Substitutions in a minibinder against a Cetobacterium sulfurtransferase

The target was a rhodanese-related sulfurtransferase from Cetobacterium.

Target sequence: MIIEIGKEKALELLNNHQIMVIDARSAEEVEESETLTEDTINLTTEDKNHFDMMVNMLPKDVEYLIYSNNGISSLRLARTLEELGFERIYNLTDGIENFNVEMGS

Starting binder sequence: QHLNFIVVFEFEAAGFRLKIVIVAPPPDDGDEDDIKKITKIIRKLYIAFFRFYSEVYKVDEEVEDEDEEEKLIPELIYEFLKEAISLLLELLKQ

Modelled complex:
């Protein structure tokens, strides 16, 4: 199940401490930018072999918050994960570009 | 429910094979704090393993010298095992 959310709900989920956070941007973009949390992991569909290898180690029965620059790449990733049996995915609709991120709030 | 919670981490590359199986009591019927603690530690284990596997992928992709790759992979395994053991010890704390 994919749920589109805004920044207020995303902040609530981040304070939960029980959600997995995925940055769907390219590895280069993540290296050059800030992520939402220190525990954010990077997963992208750019390299299918790498994606298939990494996604198979992730638990499917927990909640995920997924984001990208503007919500487009992350929605595509969320749909792929849903097809693979991931049960609950929150997509940040407007991505991190329009997100007024204050670290530690 | 009375099913044990089973977490399996499996890795094979550069002549090394790693398999870790964690069996823990389910996070049901416990108080809310115990369930949250177990869930948090398990999430951190998955994050640690994901990052370990990402580092191995980078070494495999970026290091051209196969002999150097075979020296680097055990170091990454050791660092992951250290973190995993530390997290598991938190699970055992009463």
């Amino acid at each position: 199940m994919i749920i589109e959310i805004g920044k207020e709900k995303a902040l609530e989920l981040l304070n939960n401490h029980q959600i997995m956070v995925i940055d769907a941007r390219s590895a280069e973009e993540v290296e050059e930018s800030e992520t939402l949390t220190e525990d954010t992991i990077n997963l992208t569909t750019e390299d299918k072999n790498h994606f298939d290898m990494m996604v198979n180690m992730l638990p499917k029965d927990v909640e995920y918050l997924i984001y990208s620059n503007n919500g487009i790449s992350s929605l595509r990733l969320a749909r792929t994960l849903e097809e693979l049996g991931f049960e609950r995915i929150y997509n940040l609709t407007d991505g991190i570009e329009n997100f007024n991120v204050e670290m530690g709030s | 429910q009375h099913l044990n919670f089973i977490v399996v981490f499996e890795f094979e590359a550069a002549g090394f094979r790693l398999k870790i199986v964690i069996v823990a009591p389910p996070p049901d019927d416990g108080d809310e704090d115990d369930i949250k603690k177990i869930t948090k530690i398990i999430r951190k284990l998955y994050i640690a393993f994901f990052r370990f596997y990402s580092e191995v992928y980078k070494v495999d992709e970026e290091v051209e010298d196969e002999d150097e790759e075979e020296k680097l992979i055990p170091e990454l395994i050791y660092e992951f095992l250290k973190e995993a053991i530390s997290l598991l010890l938190e699970l055992l704390k009463q």

All structures and outcomes below were predicted by computation, and none was measured in an experiment.

In the first trial, introducing Lys36Arg and Arg51Gly was predicted to cause a large loss of binding relative to the starting design, which served as the reference. The variant could not be placed reliably on the target. In the binder's first helix, Lys36 had only grazed target Gln18, whereas Arg51 had hydrogen-bonded to the backbone of target Glu38 and Thr40. Glycine cannot supply those side-chain bonds and tends to destabilize helices, making it the likelier cause.

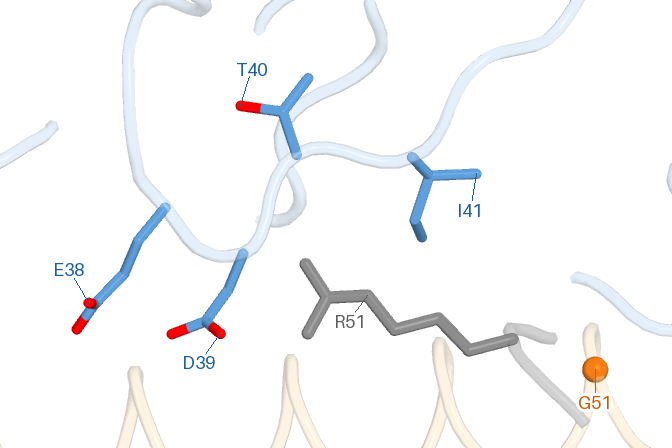
Arg51Gly beside target residues Glu38 to Ile41, with the old side chain in gray, the new one in orange and the target's residues in blue. Throughout, dashed lines are the polar contacts of just the one model drawn; the text goes by what most predictions agree on, which may be fewer bonds.

The Lys36Ser and Tyr57Ser variant was predicted to be a far weaker binder than the reference, and its position on the target was uncertain. Further along the same helix, binder Tyr57 had rested against target His50 and Met53 while hydrogen-bonding to target Asp47. Serine retains a hydroxyl, but was probably too short to reach the aspartate or cover the same surface.

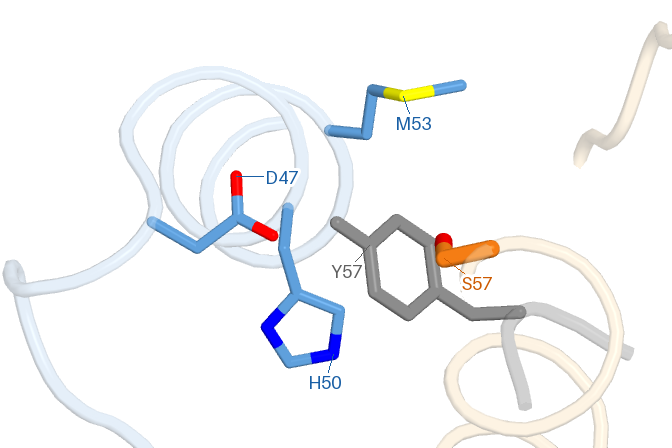
Tyr57Ser with target Asp47, His50 and Met53.

The binder with Lys36Glu and Tyr57Ile was expected to bind less avidly than the reference. Again, no dependable complex emerged. Isoleucine offered hydrophobic bulk without the flat ring or hydroxyl of tyrosine, suggesting that bulk alone was insufficient, although the charge reversal at binder position 36 may also have mattered.

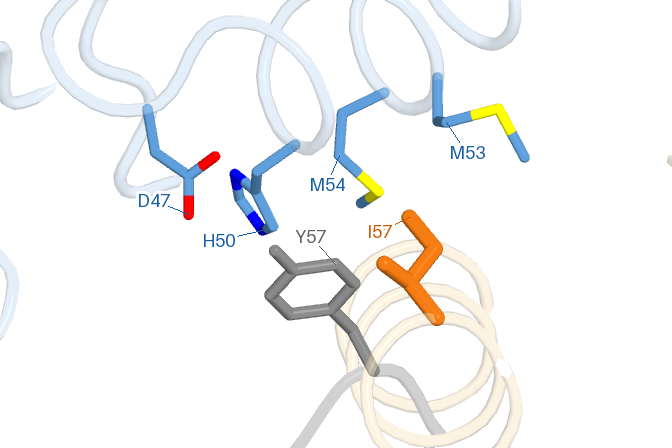
Tyr57Ile with target Asp47, His50, Met53 and Met54.

With Lys44Gln and Phe50Leu, predicted binding was greatly diminished, and the binding mode was unresolved. Binder Lys44 had made only glancing contact with target Asp39. Binder Phe50, however, had sat in the middle of the interface against target Ile41, Asn42, Leu43, Met54, Met57 and Leu58. The smaller, branched leucine probably filled this mostly hydrophobic site poorly.

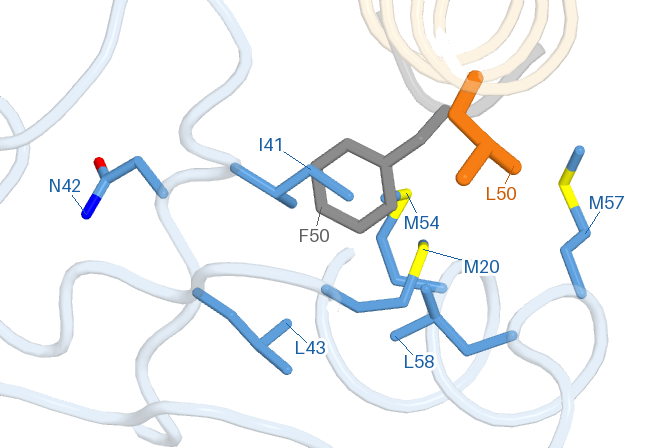
Phe50Leu among target residues including Ile41, Leu43, Met54 and Leu58.

Introducing Ile47Val and Tyr53Met gave a predicted improvement in binding. Binder Val47 kept the contacts of isoleucine with target Asp39 and Ile41, and binder Met53 kept those of tyrosine with target Met53 and Met54. Elsewhere, binder Lys40 settled against target Gln18 and binder Tyr57 against target Asp47, while binder Arg43 lost a hydrogen bond to the backbone of target His17. Slimmer side chains may have let the helix seat better, but neither substitution could be credited alone. Both were carried forward in the new reference.

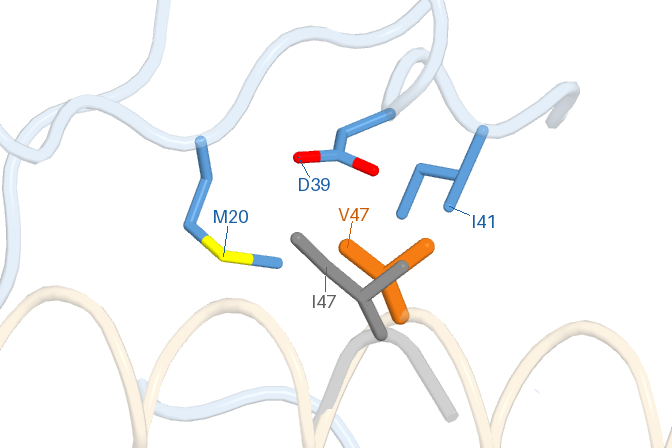
Ile47Val with target Met20, Asp39 and Ile41.

The Lys40Ser and Tyr46Phe variant was a weaker predicted binder than the reference. Binder Ser40 lost touch with target Gln18, and the ring at binder position 46 exchanged target Pro59 for Met20 and Leu58. Binder Phe50 drew away from target Asn42 and Leu43, and a salt bridge that the reference made between binder Lys44 and target Asp39 became a simple contact. New hydrogen bonds from binder Arg43 to the target His17 backbone and from binder Ser54 to target His50 apparently did not compensate.

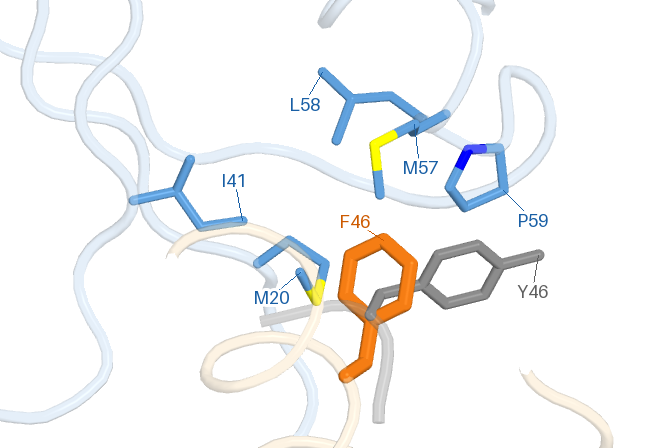
Tyr46Phe with target Met20, Leu58 and Pro59.

The binder with Lys40Glu and Phe50Tyr was expected to bind about as avidly as the reference, which was retained. Binder Tyr50 added a hydrogen bond to the backbone of target Asn42 but gave up target Leu43 and Met57. Binder Glu40 lay against target His17 instead of Gln18. Binder Arg43 regained its bond to the His17 backbone, while the Lys44 salt bridge and some packing by binder Met53 and Tyr57 disappeared. Gains and losses seemed to balance, with the central site accepting another aromatic ring.

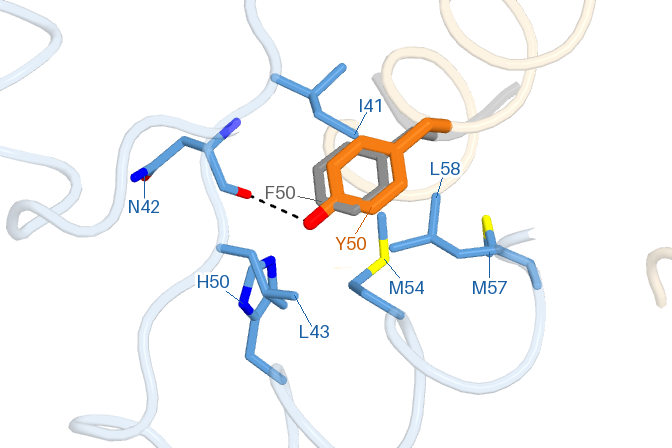
Phe50Tyr among target residues including Asn42, Leu43, Met54 and Met57.

With Lys44Ser and Tyr57Ala, predicted binding was sharply diminished, and the model found no trustworthy arrangement of the complex. Serine removed the charge that had paired with target Asp39, and alanine removed the ring and hydroxyl that had engaged target Asp47, His50 and Met53. Either loss could have contributed, though the result echoed the earlier replacements of binder Tyr57.

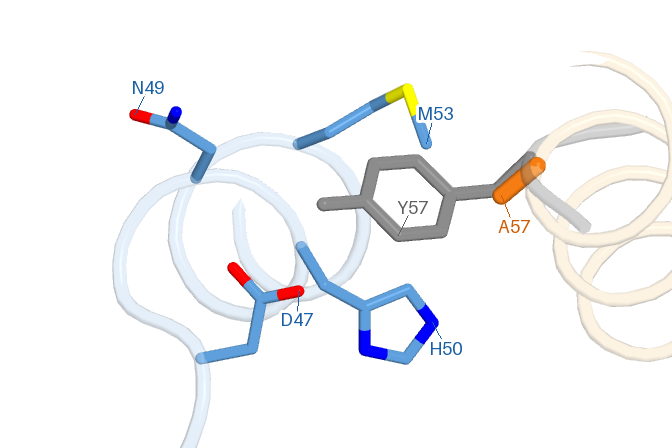
Tyr57Ala, laid onto the earlier design's pose, with target Asp47, Asn49, His50 and Met53.

Introducing Val47Ile and Phe49Ala led to a predicted loss of binding. The restored isoleucine met target Asp39 and Ile41 just as valine had. Binder Phe49 had covered target Met57, which alanine scarcely reached, and binder Met53 also parted from target Met53. Methionine packs well against aromatic rings, so uncovering this patch was a plausible cause, although the return to isoleucine may have shared the blame.

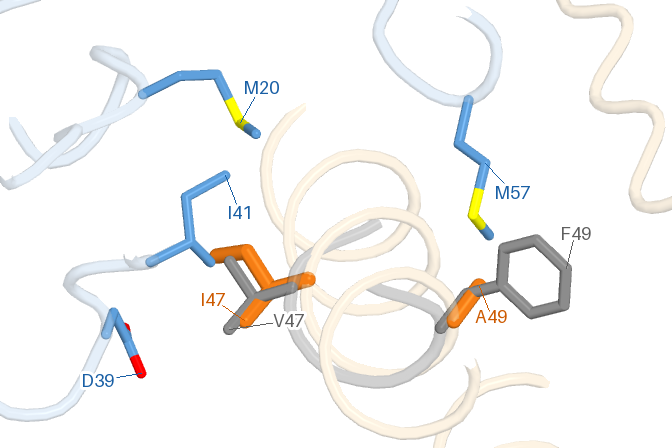
Val47Ile and Phe49Ala with target Met20, Asp39, Ile41 and Met57.

The Lys44Ser and Ser54Met variant was predicted to be a much weaker binder than the reference and could not be positioned with confidence. Binder Ser54 had just brushed target His50 and Met54, and a long methionine may have crowded that space. The simultaneous removal of the lysine that paired with target Asp39 left the cause ambiguous.

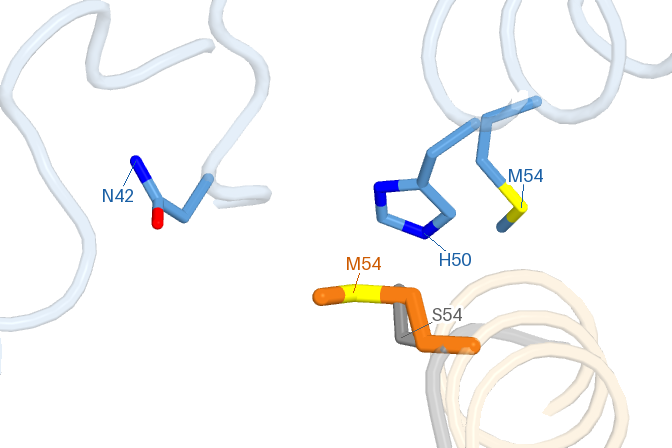
Ser54Met with target Asn42, His50 and Met54.

The binder with Phe9Met and Tyr57Phe was expected to bind less avidly than the reference. Binder position 9, in the first strand, made no lasting target contact with either side chain. Binder Phe57 lay against target Asn49, His50 and Met53 but lost Asp47, having no hydroxyl to bond with it. Binder Lys40 and Met53 also lost contact with target Gln18 and Met53, respectively. The hydroxyl therefore appeared useful, though an indirect effect of Phe9Met remained possible.

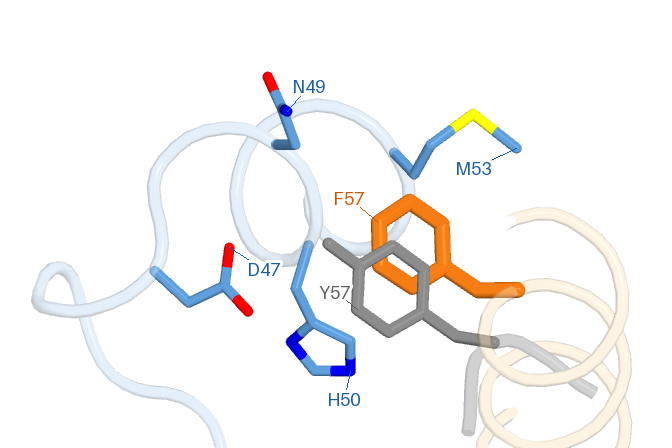
Tyr57Phe with target Asp47, Asn49, His50 and Met53.

With Phe50Pro and Tyr57Phe, predicted binding was severely diminished, and no reliable bound structure was obtained. Since the previous variant had kept its place with Phe57, proline was the main suspect. It removed the binder's central ring and, lacking a backbone amide hydrogen, probably disrupted the helix that presented the other contacts.

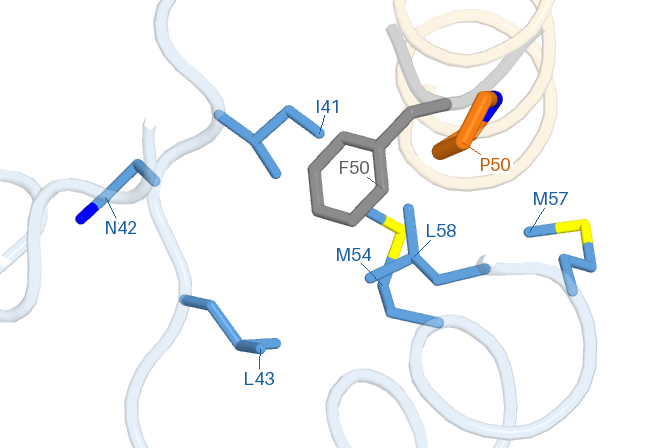
Phe50Pro among target residues including Ile41, Leu43, Met54 and Leu58.

Introducing Phe9Tyr and Val47Glu produced a large predicted loss of binding and left the binder's placement in doubt. Binder Phe9 had lain outside the interface, whereas Val47 had nestled against target Asp39 and Ile41. Glutamate there would put a negative charge beside both an aspartate and a hydrophobic side chain, a likely source of repulsion and a costly place to shed water.

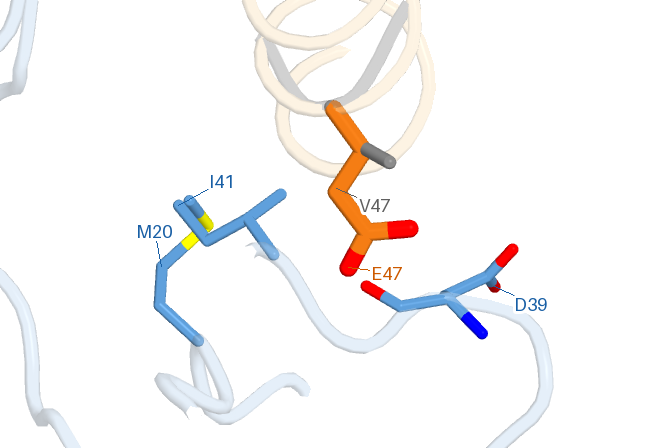
Val47Glu, laid onto the earlier design's pose, with target Met20, Asp39 and Ile41.

The Arg43Ser and Phe50Glu variant was a far weaker predicted binder than the reference, with no well-defined binding mode. Binder Arg43 had stretched along target Ile19 and Met20 and formed a salt bridge with target Asp39, a reach and charge that serine lacks. Glutamate, meanwhile, brought a charge to the hydrophobic site of binder Phe50. Both substitutions looked unfavorable, and their effects could not be separated.

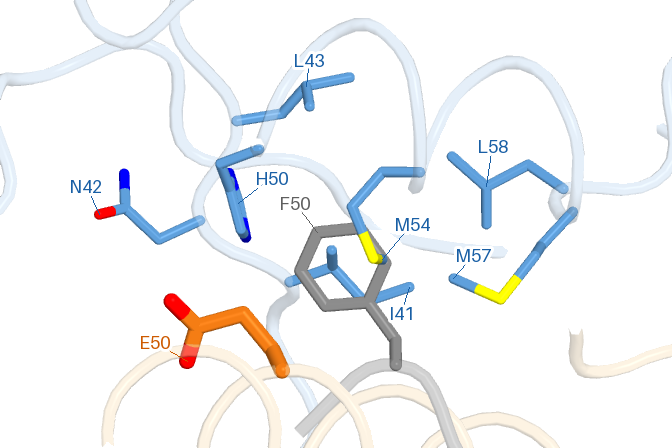
Phe50Glu among target residues including Ile41, Leu43, Met54 and Met57.

The binder with Val47Ile and Tyr57Asn was expected to bind less avidly than the reference. Binder Asn57 touched and hydrogen-bonded to target His50, but no longer reached target Asp47 or Met53. Binder Ile47 added contact with target Met20, and binder Arg43 bonded to the target His17 backbone, while binder Lys40 left target Gln18. A short polar side chain seemed able to perform only part of the tyrosine's role.

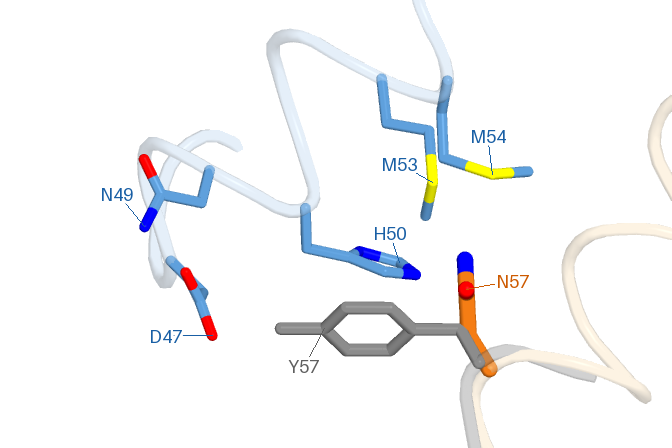
Tyr57Asn with target Asp47, His50 and Met53.

With Phe9Leu and Phe50Met, predicted binding was diminished. Binder Leu9 stayed clear of the target. Binder Met50 kept target Met54, Met57 and Leu58 but lost the strand from Ile41 to Leu43, suggesting that it took a broad ring to span the site. Binder Tyr46 and Ser54 gained hydrogen bonds to the target Met57 backbone and His50, respectively, but the Lys44 salt bridge and some packing by binder Lys40 and Met53 were lost.

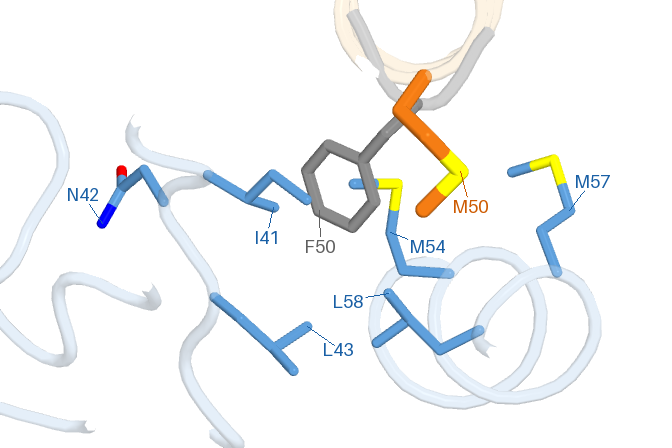
Phe50Met among target residues including Ile41, Leu43, Met54 and Leu58.

Introducing Thr39Lys and Lys40Glu gave a predicted improvement in binding, which the contacts did not explain. At the edge of the interface, binder Lys39 gave up the threonine's faint contact with target Gln18, and binder Glu40 only skimmed that residue. The salt bridge from binder Lys44 to target Asp39 also vanished, so it was evidently dispensable here. Both new residues suit an exposed helix and may have helped the binder's own structure. The pair was carried forward in the new reference.

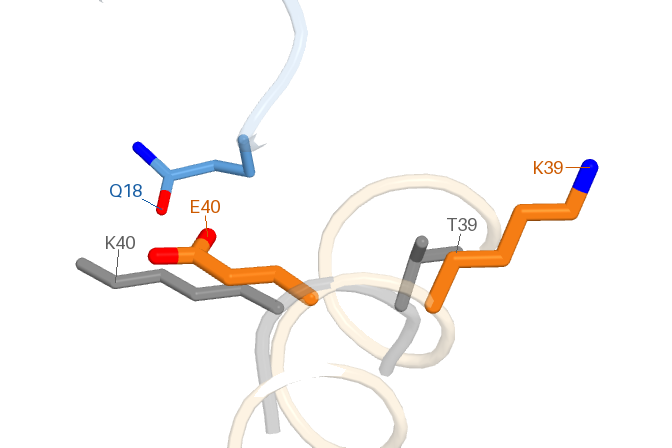
Lys40Glu and Thr39Lys with target Gln18.

The Arg51Glu and Glu61Asp variant was predicted to be a weaker binder than the reference. Binder Glu51 could not donate the arginine's hydrogen bonds to the backbone of target Glu38 and Thr40, and it lost contact with this acidic loop, probably aided by repulsion. Binder Asp61 avoided the close approach of like charges between Glu61 and target Asp47, but any relief was apparently outweighed. Binder Tyr57 also lost its packing against Asp47.

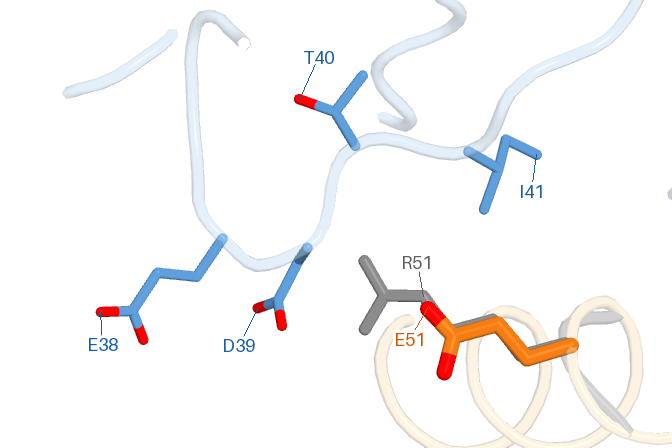
Arg51Glu with target Glu38, Asp39, Thr40 and Ile41.

The binder with Arg51Lys and Ser54Asp was expected to bind more avidly than the reference. Binder Lys51 preserved the positive charge and the hydrogen bond to the backbone of target Glu38, though not the one to Thr40. Binder Asp54 turned the serine's marginal contact with target His50 into a hydrogen bond. A short carboxylate is a good partner for histidine and may account for the gain, but the substitutions were not tried separately. Both were kept.

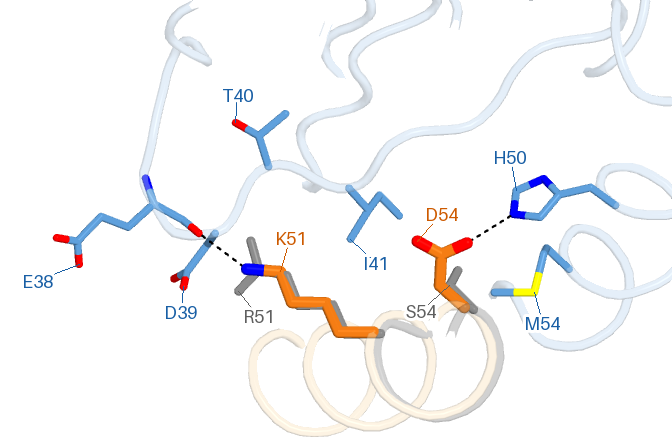
Arg51Lys and Ser54Asp with target Glu38, Thr40, His50 and Met54.

This variant was the best design overall, carrying Thr39Lys, Lys40Glu, Ile47Val, Arg51Lys, Tyr53Met and Ser54Asp. It was predicted to bind far better than the starting design, with a confidently modelled interface.

Final binder sequence: QHLNFIVVFEFEAAGFRLKIVIVAPPPDDGDEDDIKKIKEIIRKLYVAFFKFMDEVYKVDEEVEDEDEEEKLIPELIYEFLKEAISLLLELLKQ

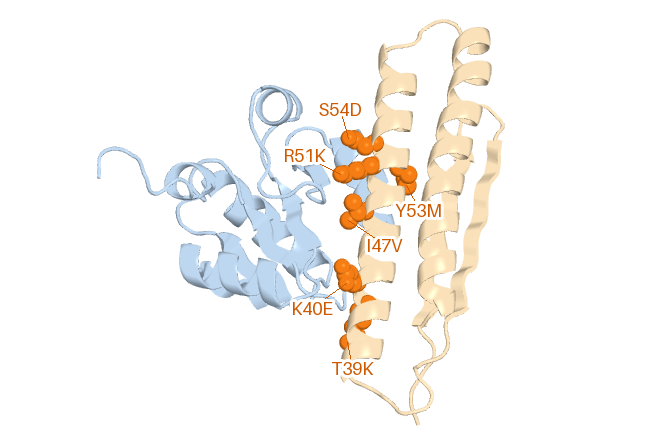
The whole final complex, with the target in pale blue, the binder in pale orange and the side chains that differ from the start as orange spheres.

Taken together, the predictions favored an intact helix with an aromatic ring at binder position 50, spanning the target's Ile41 to Leu43 strand and its Met54, Met57 and Leu58. Phenylalanine was retained, and tyrosine appeared tolerable. Around it, the favored binder residues were Tyr46 against target Pro59, a small hydrophobic Val47 by target Met20 and Ile41, Phe49 over target Met57, and a flexible Met53 among the target's methionines.

At the polar margins, the predictions favored binder Arg43 paired with target Asp39, a positive hydrogen-bond donor at position 51 for the backbone of target Glu38, and aspartate at 54 for target His50. Binder position 57 was best served by tyrosine, with its ring against target His50 and Met53 and its hydroxyl on Asp47. Binder Lys39 and Glu40 were favored together without a clear role in contact.

The predictions argued against acidic residues at binder positions 47, 50 and 51, glycine or proline in the contact helix, a long side chain at 54, and any loss of the rings at 49, 50 and 57. Because every substitution was tried with a partner, these preferences remained inferences, best supported at positions 50 and 57, where varied replacements pointed the same way.